Biochemist: The target is an ArsR family transcriptional regulator from Candidatus Methanomethylicaceae, possibly just one domain of it.

Target sequence: MKGEPVFREILEKVFEEKAYHFNVRSLSEATGVPSSTVSHSLRPLKEMGAIDISRKGINIKNPKKILLFWCSIRRLEPQVVYRKSLQMPVQEIEGMVPPEAIFTAFTAFKLRFGYVPADYSEVYVYGDAGQFISRFGEPSPPKERCNLIVMEPDMHLKKLGRATLAQIYVDLWNIPAWYAQEFINELDRMT

Starting minibinder: QKKKKKKREEKERQLKDLKDRLENIQMRKELNTDGIERVKKKVKKSGDKKLKAALEELEFTLEQLEELAKRVEKQIKAAEKALQ

Structure prediction before any mutation:
Amino acid sequence: MKGEPVFREILEKVFEEKAYHFNVRSLSEATGVPSSTVSHSLRPLKEMGAIDISRKGINIKNPKKILLFWCSIRRLEPQVVYRKSLQMPVQEIEGMVPPEAIFTAFTAFKLRFGYVPADYSEVYVYGDAGQFISRFGEPSPPKERCNLIVMEPDMHLKKLGRATLAQIYVDLWNIPAWYAQEFINELDRMT
Amino acid sequence: QKKKKKKREEKERQLKDLKDRLENIQMRKELNTDGIERVKKKVKKSGDKKLKAALEELEFTLEQLEELAKRVEKQIKAAEKALQ
Repeated sequence: MKGEPVFREILEKVFEEKAYHFNVRSLSEATGVPSSTVSHSLRPLKEMGAIDISRKGINIKNPKKILLFWCSIRRLEPQVVYRKSLQMPVQEIEGMVPPEAIFTAFTAFKLRFGYVPADYSEVYVYGDAGQFISRFGEPSPPKERCNLIVMEPDMHLKKLGRATLAQIYVDLWNIPAWYAQEFINELDRMT
Repeated sequence: QKKKKKKREEKERQLKDLKDRLENIQMRKELNTDGIERVKKKVKKSGDKKLKAALEELEFTLEQLEELAKRVEKQIKAAEKALQ
């Protein structure tokens, strides 16, 4: 999704810096997304009242609407570049993930907060498929239930080198496992 | 004045991002060392050849994380100097 870096940048600035004012040029520069794509991505947010756009720039009115909009359009499966069913517990898998890879979802929650609200069975990362093939072998067949899922990062995420709070939320929201809801519930209490 | 302030704010944001990245790497080292401890216990118990290979990979990953942390620390120092 071309607009995801824009949502990621806005929400990170709101959540971490309490920055509610933006303009198209600065968002384009921060994300590496063309200005026309930035403007296009903002249109649905304006229509739902999540932002105001004027000559003075972009004013964030409702960050939660932006987060939930992103949740609703986020699709994990098209970004998956490697999947593996490993005969090992998640704690061992997590330790073996290549250093340039970026954890999201369950493991990223644990990294950020130092605890987890529920047990989990999968490791979700952004990374290079070749590095994972080298470490864990050939990917599993499409129908096999996998406990290691690798997605392709965009350039904005690669530059950050870690998942933002919003990215963690959005990815968890789109995982069909029942325990993902426990993580979402915990994040909702924090926001 | 406005352009100069904006340029400094961009450098400060870059420094914050680098520091956040370093903190993430340090936390990853903790996940890695937990994995090392878990697999070491299994290797001591069974001597399994696949587990010994996994332990070697875990230890190599620790080396890689340490190297990555060094590179990010160098970038932080350079960014701090640029703000002086």

How does the binder sit?

Structural biologist: Every structure and binding outcome here is computed, not measured. The binder's two helices lie across the target's stretch from Gln91 to Phe103. From the first helix, Arg28 hydrogen-bonds to the target's backbone, Leu31 meets target Phe103 and Leu111, and Arg13, Asp20 and Lys42 form salt bridges. From the second, Leu58 covers target Gly95 and Met96, Leu65 and Leu68 rest against target Pro99, and Glu57, Thr61 and Gln64 engage target Arg135. Each variant is compared with the parent, the best design so far.

Biochemist: Does Leu58Phe leave binding unchanged?

Structural biologist: No, predicted binding goes down. The ring keeps leucine's contacts with target Gly95 and Met96 and reaches Glu92, but binder Glu57 no longer nestles against target Met96 and Arg135. The extra bulk may disturb the fit between neighbors.

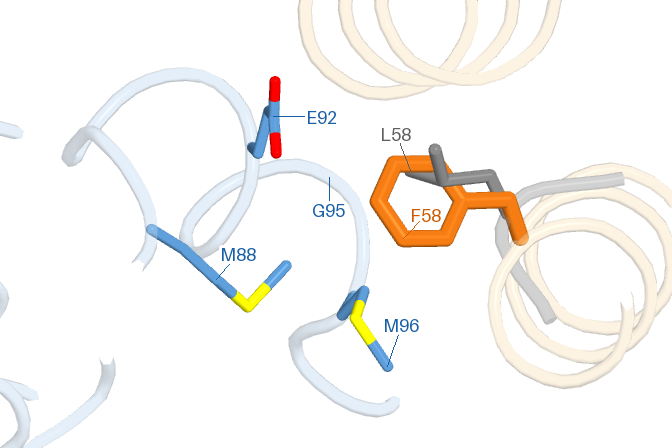
Leu58Phe beside target Glu92, Gly95 and Met96, with the old side chain gray, the new one orange and target residues blue. Only one of the repeated predictions is pictured each time, with dashes for its possible hydrogen bonds; the text follows the consensus of the predictions, so the two can differ.

Biochemist: Does Gln64Tyr leave the binder binding better or worse than the parent?

Structural biologist: Far worse, by prediction. Glutamine touches target Pro99 and hydrogen-bonds to Arg135. Tyrosine keeps Pro99 but bonds to Glu100 instead, and some first-helix contacts fall away. The ring seems a poor substitute for a flexible polar partner to Arg135.

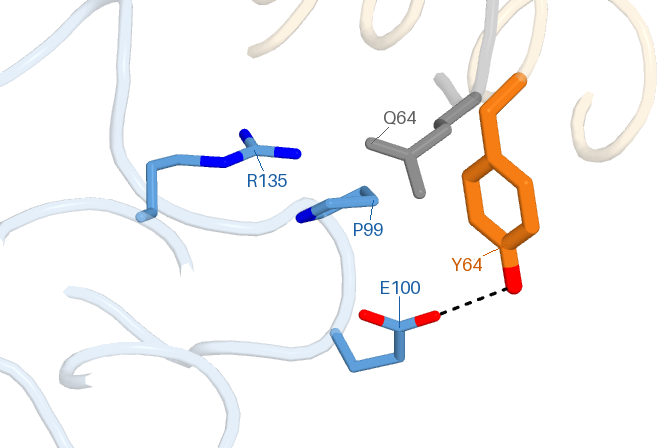
Gln64Tyr with target Pro99, Glu100 and Arg135.

Biochemist: Do Leu31Val and Lys42Asn together improve binding, or are they a liability?

Structural biologist: They're a large predicted liability. The shorter valine leaves target Phe103 and Leu111 and touches Glu94, while asparagine gives up lysine's salt bridge to target Glu92. Hydrophobic contact and a charge pair vanish together, so either loss could be responsible.

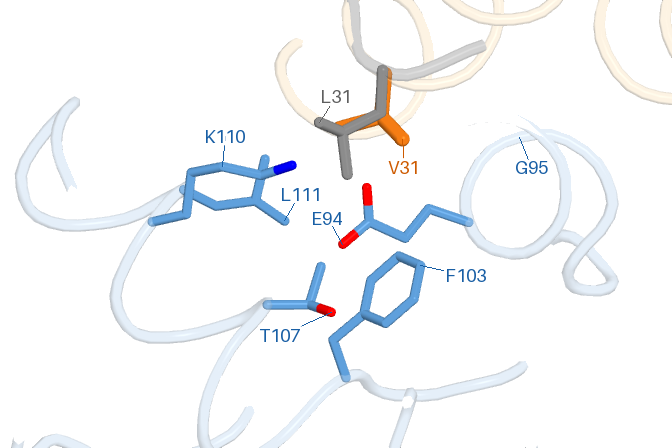
Leu31Val with target Glu94, Phe103 and Leu111.

Biochemist: What does Glu57Ala do to the strength of the complex?

Structural biologist: Nothing notable in the prediction. Glutamate lies against target Met96 and forms a salt bridge with Arg135; alanine hardly reaches either. An exposed salt bridge can be worth little, because water solvates the separated charges well, and that may apply here.

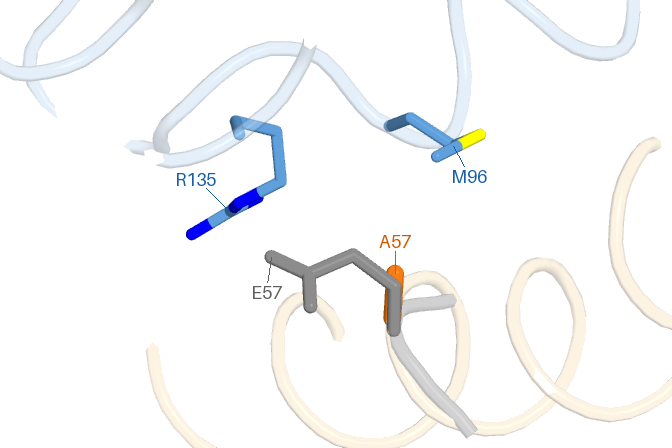
Glu57Ala near target Met96 and Arg135.

Biochemist: Is binding impaired by Glu57Phe?

Structural biologist: No, it's predicted to be preserved. The ring lies against target Met96 and Arg135 as glutamate does, without the salt bridge. With small, aromatic and acidic residues all performing alike, this position looks permissive.

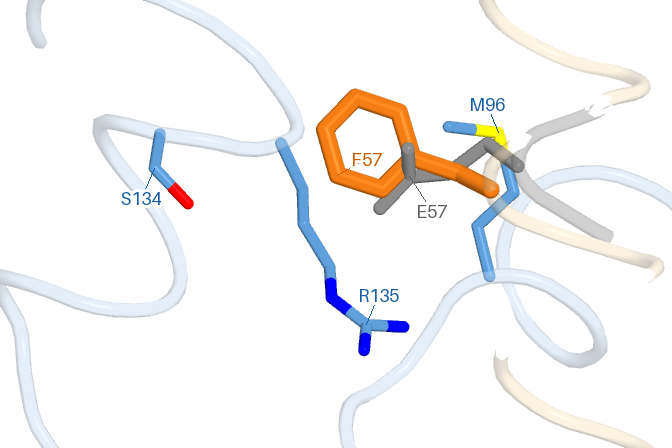
Glu57Phe with target Met96, Ser134 and Arg135.

Biochemist: How would Thr61Ser change the binder's engagement with the target?

Structural biologist: It greatly weakens predicted engagement. Both residues hydrogen-bond to target Arg135, and little else shifts beyond binder Glu57 easing away from that arginine, so the contacts don't explain so large a drop. Serine, lacking threonine's methyl group, may simply fill too little space.

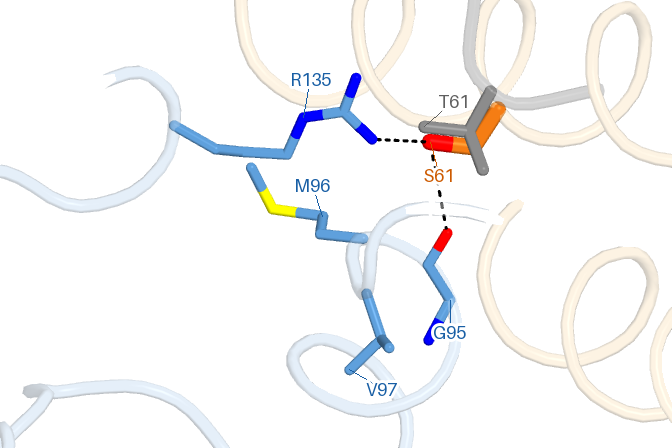
Thr61Ser among target Gly95, Met96, Val97 and Arg135.

Biochemist: Does Arg28Tyr leave binding unchanged?

Structural biologist: No, predicted binding goes up, and this variant becomes the parent. Arginine, in the first helix, bonds to the target's backbone at Val97, Pro98, Pro99 and Ala101, and touches Pro99, Phe103 and Leu111. Tyrosine bonds to the backbone of Glu94 and Val97 and lies against Gly95, Val97 and Phe103. A neutral ring with a hydroxyl plausibly suits this largely nonpolar site, satisfying backbone groups without burying a charge.

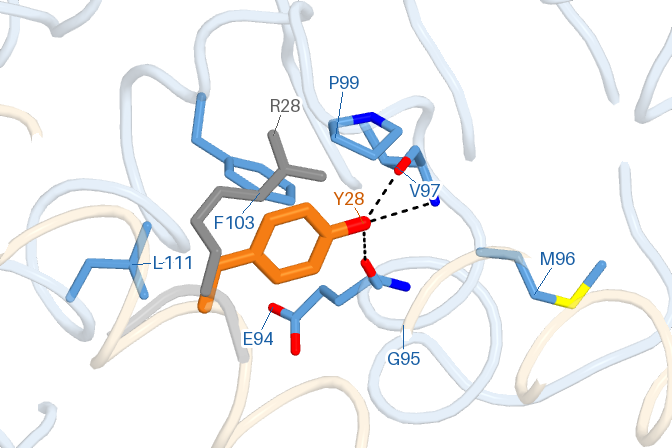
Arg28Tyr with target Glu94, Gly95, Val97, Pro99 and Phe103.

Biochemist: With Asp17Asn and Leu65Ile, is binding better or worse than the parent's?

Structural biologist: Better, as modelled, so both edits join Tyr28 in the parent. Aspartate only grazes target Leu160 and Arg162, whereas asparagine settles against Leu160 and hydrogen-bonds to its backbone and to Arg162. Unlike a carboxylate, an amide can donate a hydrogen bond. Isoleucine keeps leucine's contact with target Pro99. The new bonds are a tempting explanation, but neither edit appears alone.

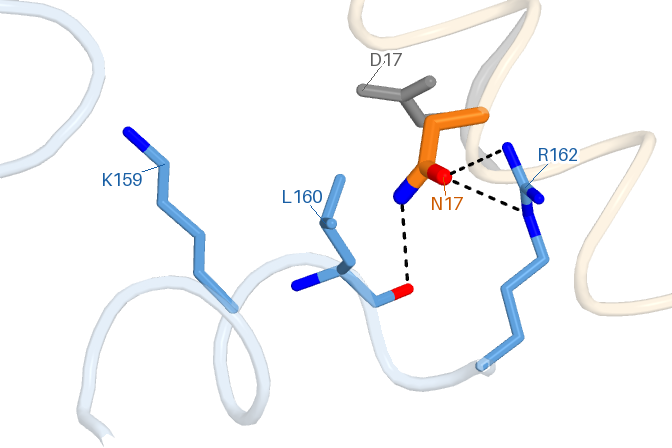
Asp17Asn beside target Lys159, Leu160 and Arg162.

Biochemist: Are Leu31Met and Gly35Tyr an improvement or a liability?

Structural biologist: Neither; the pair is predicted to be neutral. Methionine keeps this parent's leucine contacts with target Glu94 and Leu111 and adds Lys110. Tyrosine covers target Gln91 and Glu92, where glycine offers almost nothing. Meanwhile binder Tyr28 loses touch with target Gly95 and its snug fit against Val97, so gains and losses may cancel.

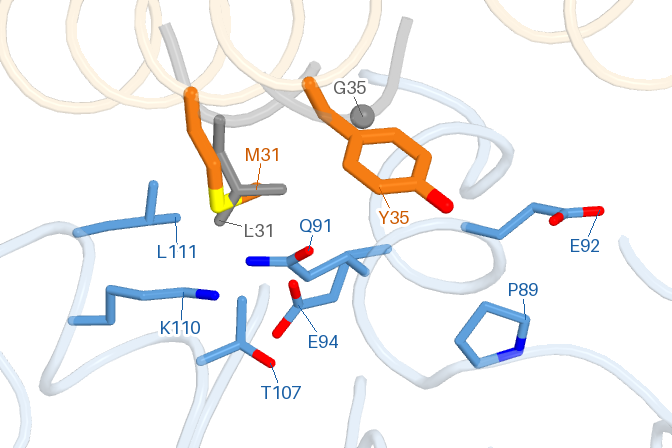
Leu31Met and Gly35Tyr with target Gln91, Glu92, Glu94, Lys110 and Leu111.

Biochemist: What do Tyr28Trp and Leu58Asn do to the strength of the complex?

Structural biologist: They weaken it sharply in the prediction, and the binder's placement becomes too uncertain to read new contacts. Tryptophan is bulkier and lacks the hydroxyl with which tyrosine can bond to the target's backbone. Asparagine replaces the nonpolar cover over target Gly95 and Met96 with a polar group. Either could do the damage.

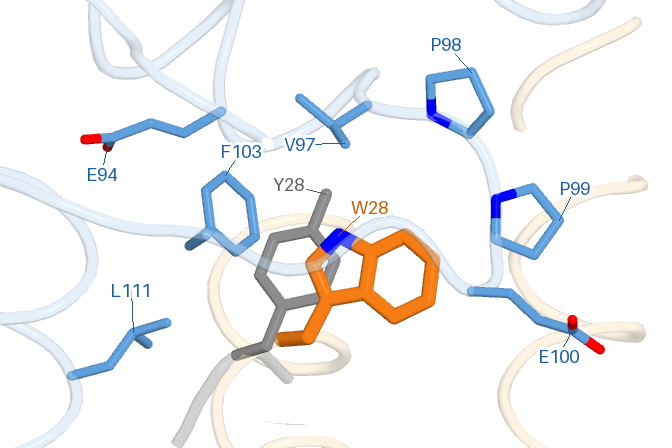
Tyr28Trp with target Glu94, Val97, Pro99 and Phe103.

Biochemist: Is binding impaired by Arg13Tyr with Leu68Ile?

Structural biologist: Yes, predicted binding is impaired. Tyrosine touches target Lys13 and Glu17 but cannot replace arginine's salt bridges to Glu9 and Glu17, and binder Asn17 loses its hold on target Leu160. Isoleucine keeps target Pro99 and adds Glu100. Lost charge pairing is a plausible cause, though the edits aren't separated.

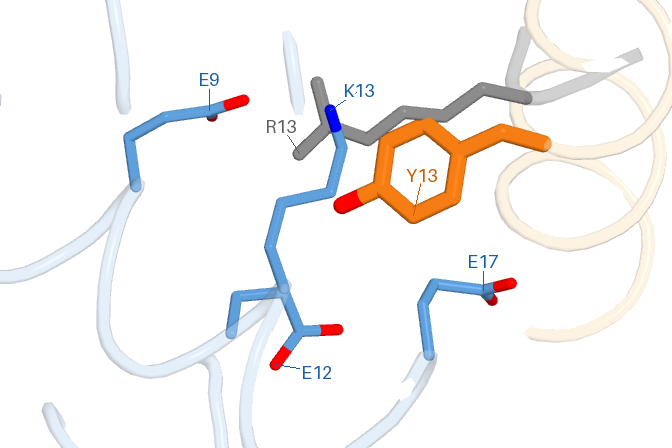
Arg13Tyr with target Glu9, Lys13 and Glu17.

Biochemist: How would Gly35Tyr with Gln64Glu change engagement?

Structural biologist: Predicted engagement stays about the same. Tyrosine again reaches target Gln91 and Glu92, and binder Tyr28 again loosens from target Gly95 and Val97. Glutamate keeps target Pro99 and turns glutamine's hydrogen bond with Arg135 into a salt bridge. That fits the idea that position 64 needs to reach Arg135, with or without a charge.

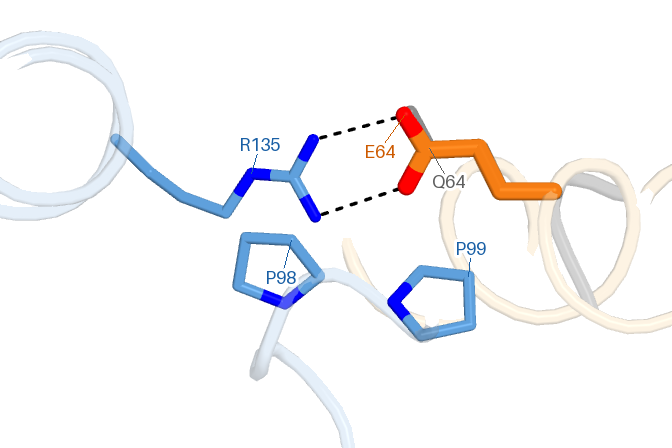
Gln64Glu with target Pro98, Pro99 and Arg135.

Biochemist: Do Lys6Arg and Thr61Asn leave binding unchanged?

Structural biologist: Yes, essentially unchanged by prediction. Arginine gives up lysine's salt bridge with target Glu29 and sits near the like-charged target Arg25. Asparagine keeps threonine's contact with target Met96 and bond to Arg135, and adds backbone bonds to Gly95 and Val97, while binder Glu57 loses its salt bridge. Asparagine may fill this spot where serine falls short, although its partner edit clouds the comparison.

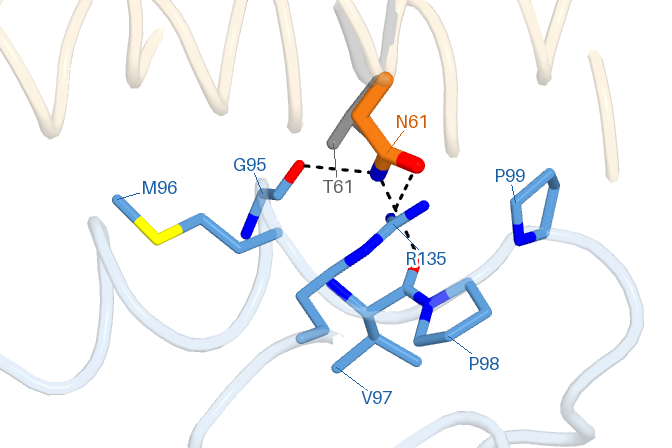
Thr61Asn among target Gly95, Met96, Val97 and Arg135.

Biochemist: Does Leu58Phe with Leu68Phe bind better or worse than the parent?

Structural biologist: Far worse, the models say. Beyond the leucines' contacts, Phe58 reaches target Glu92 and Phe68 reaches target Glu100. Yet binder Arg13 loses its bridge to target Glu17, and binder Asn17 its bond to target Leu160. The rings may shift the whole binder. Phe58 is unfavorable alone in the starting design, but Phe68's share is unknown.

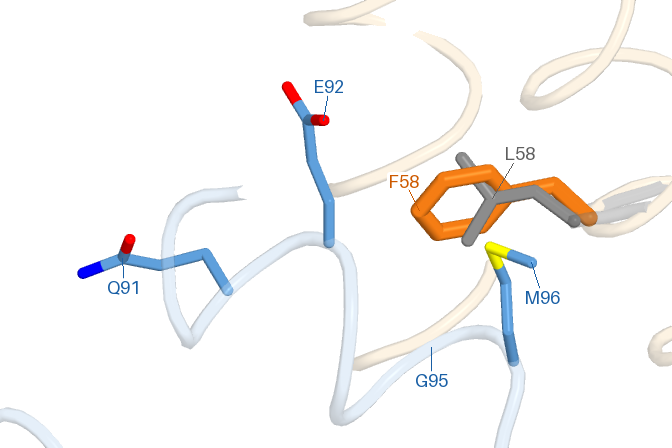
Leu58Phe beside target Gln91, Glu92, Gly95 and Met96.

Biochemist: Do Glu57Asp and Leu58Lys improve binding, or are they a liability?

Structural biologist: They're a severe liability in the prediction. Aspartate keeps target Met96 but loses Arg135. Lysine abandons target Gly95 and Met96 for a salt bridge and backbone bond with Glu92, and binder Tyr28 also loses Gly95. Since position 57 tolerates other substitutions, I suspect the missing leucine, whose nonpolar contact a charge pair apparently cannot replace.

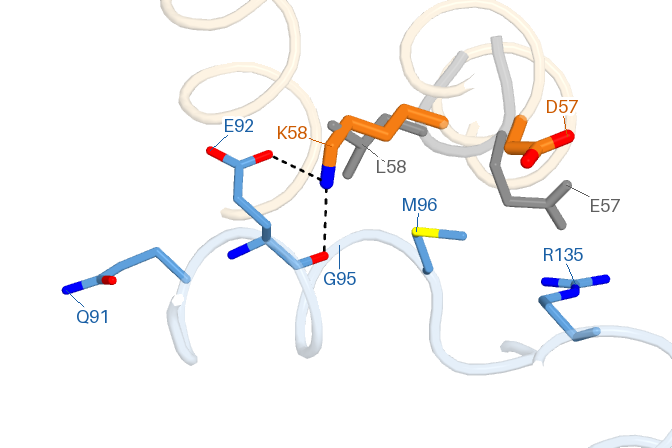
Leu58Lys and Glu57Asp with target Glu92, Gly95, Met96 and Arg135.

Biochemist: What do Lys6Ser and Ala54Ser do to the strength of the complex?

Structural biologist: Nothing notable is predicted. Ser6 drops the salt bridge to target Glu29 and finds no lasting partner. Ser54, like alanine, only skims the surface around target Met96. Both positions appear peripheral.

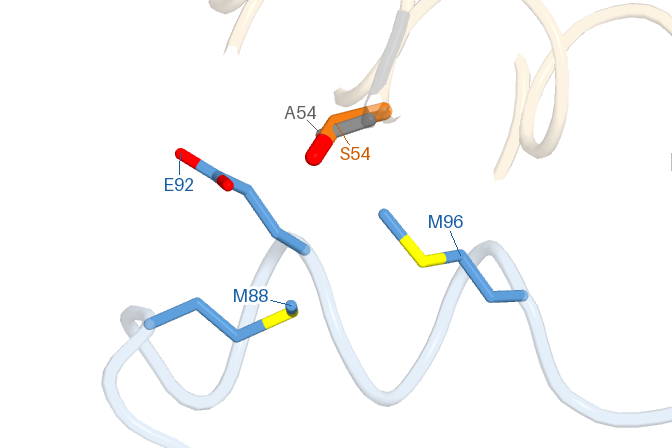
Ala54Ser near target Met88, Glu92 and Met96.

Biochemist: Is binding impaired by Arg13Val and Gln64Asn?

Structural biologist: Yes, heavily by prediction, and the variant has no reliable placement on the target. Valine cannot form arginine's salt bridges with target Glu9 and Glu17, and asparagine may be too short to reach target Arg135 as glutamine does. Without trustworthy contacts, both explanations remain guesses.

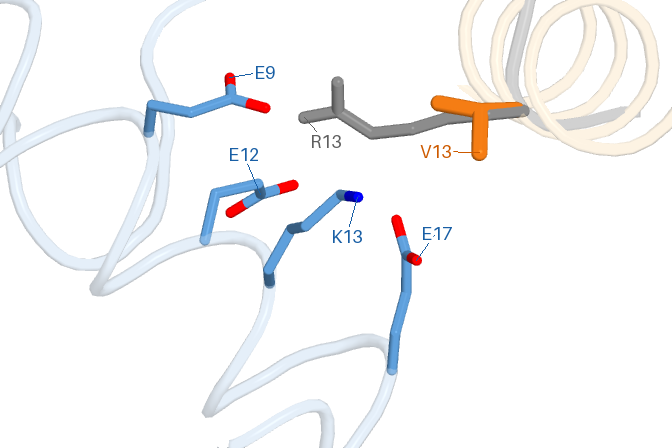
Arg13Val, laid onto the parent's pose, with target Glu9, Lys13 and Glu17.

Biochemist: Which design comes out best overall?

Structural biologist: The one carrying Asp17Asn, Arg28Tyr and Leu65Ile. It is predicted to bind far better than the start, with a confidently modelled interface.

Final sequence: QKKKKKKREEKERQLKNLKDRLENIQMYKELNTDGIERVKKKVKKSGDKKLKAALEELEFTLEQIEELAKRVEKQIKAAEKALQ

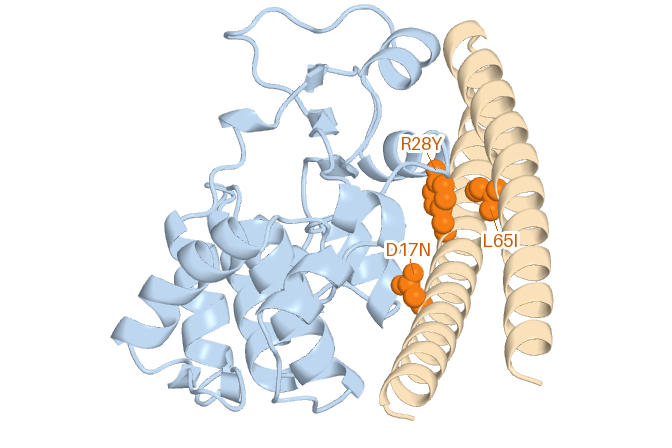
The whole final complex, with the target pale blue, the binder pale orange and side chains that differ from the start as orange spheres.

Biochemist: So what does this target want from a binder?

Structural biologist: The predictions favor a close fit along the target's Glu94 to Phe103. That means tyrosine at binder position 28, combining ring contact with backbone hydrogen bonds, leucine at 58 over target Gly95 and Met96, and aliphatic residues at 65 and 68 against target Pro99. Target Arg135 is best met by threonine or perhaps asparagine at 61, and glutamine or perhaps glutamate at 64.

On evidence from paired edits, they also favor leucine or methionine at 31 reaching target Leu111, asparagine at 17 for target Leu160 and Arg162, and Arg13 and Lys42 facing the target's glutamates. Binder positions 6, 35, 54 and 57 look tolerant.

They disfavor phenylalanine at 58, serine at 61 and tyrosine at 64, and, less certainly, polar residues at 58, tryptophan at 28 and removing the charge at 13. Extra contacts at the edges seem to offer little when they unsettle the central fit.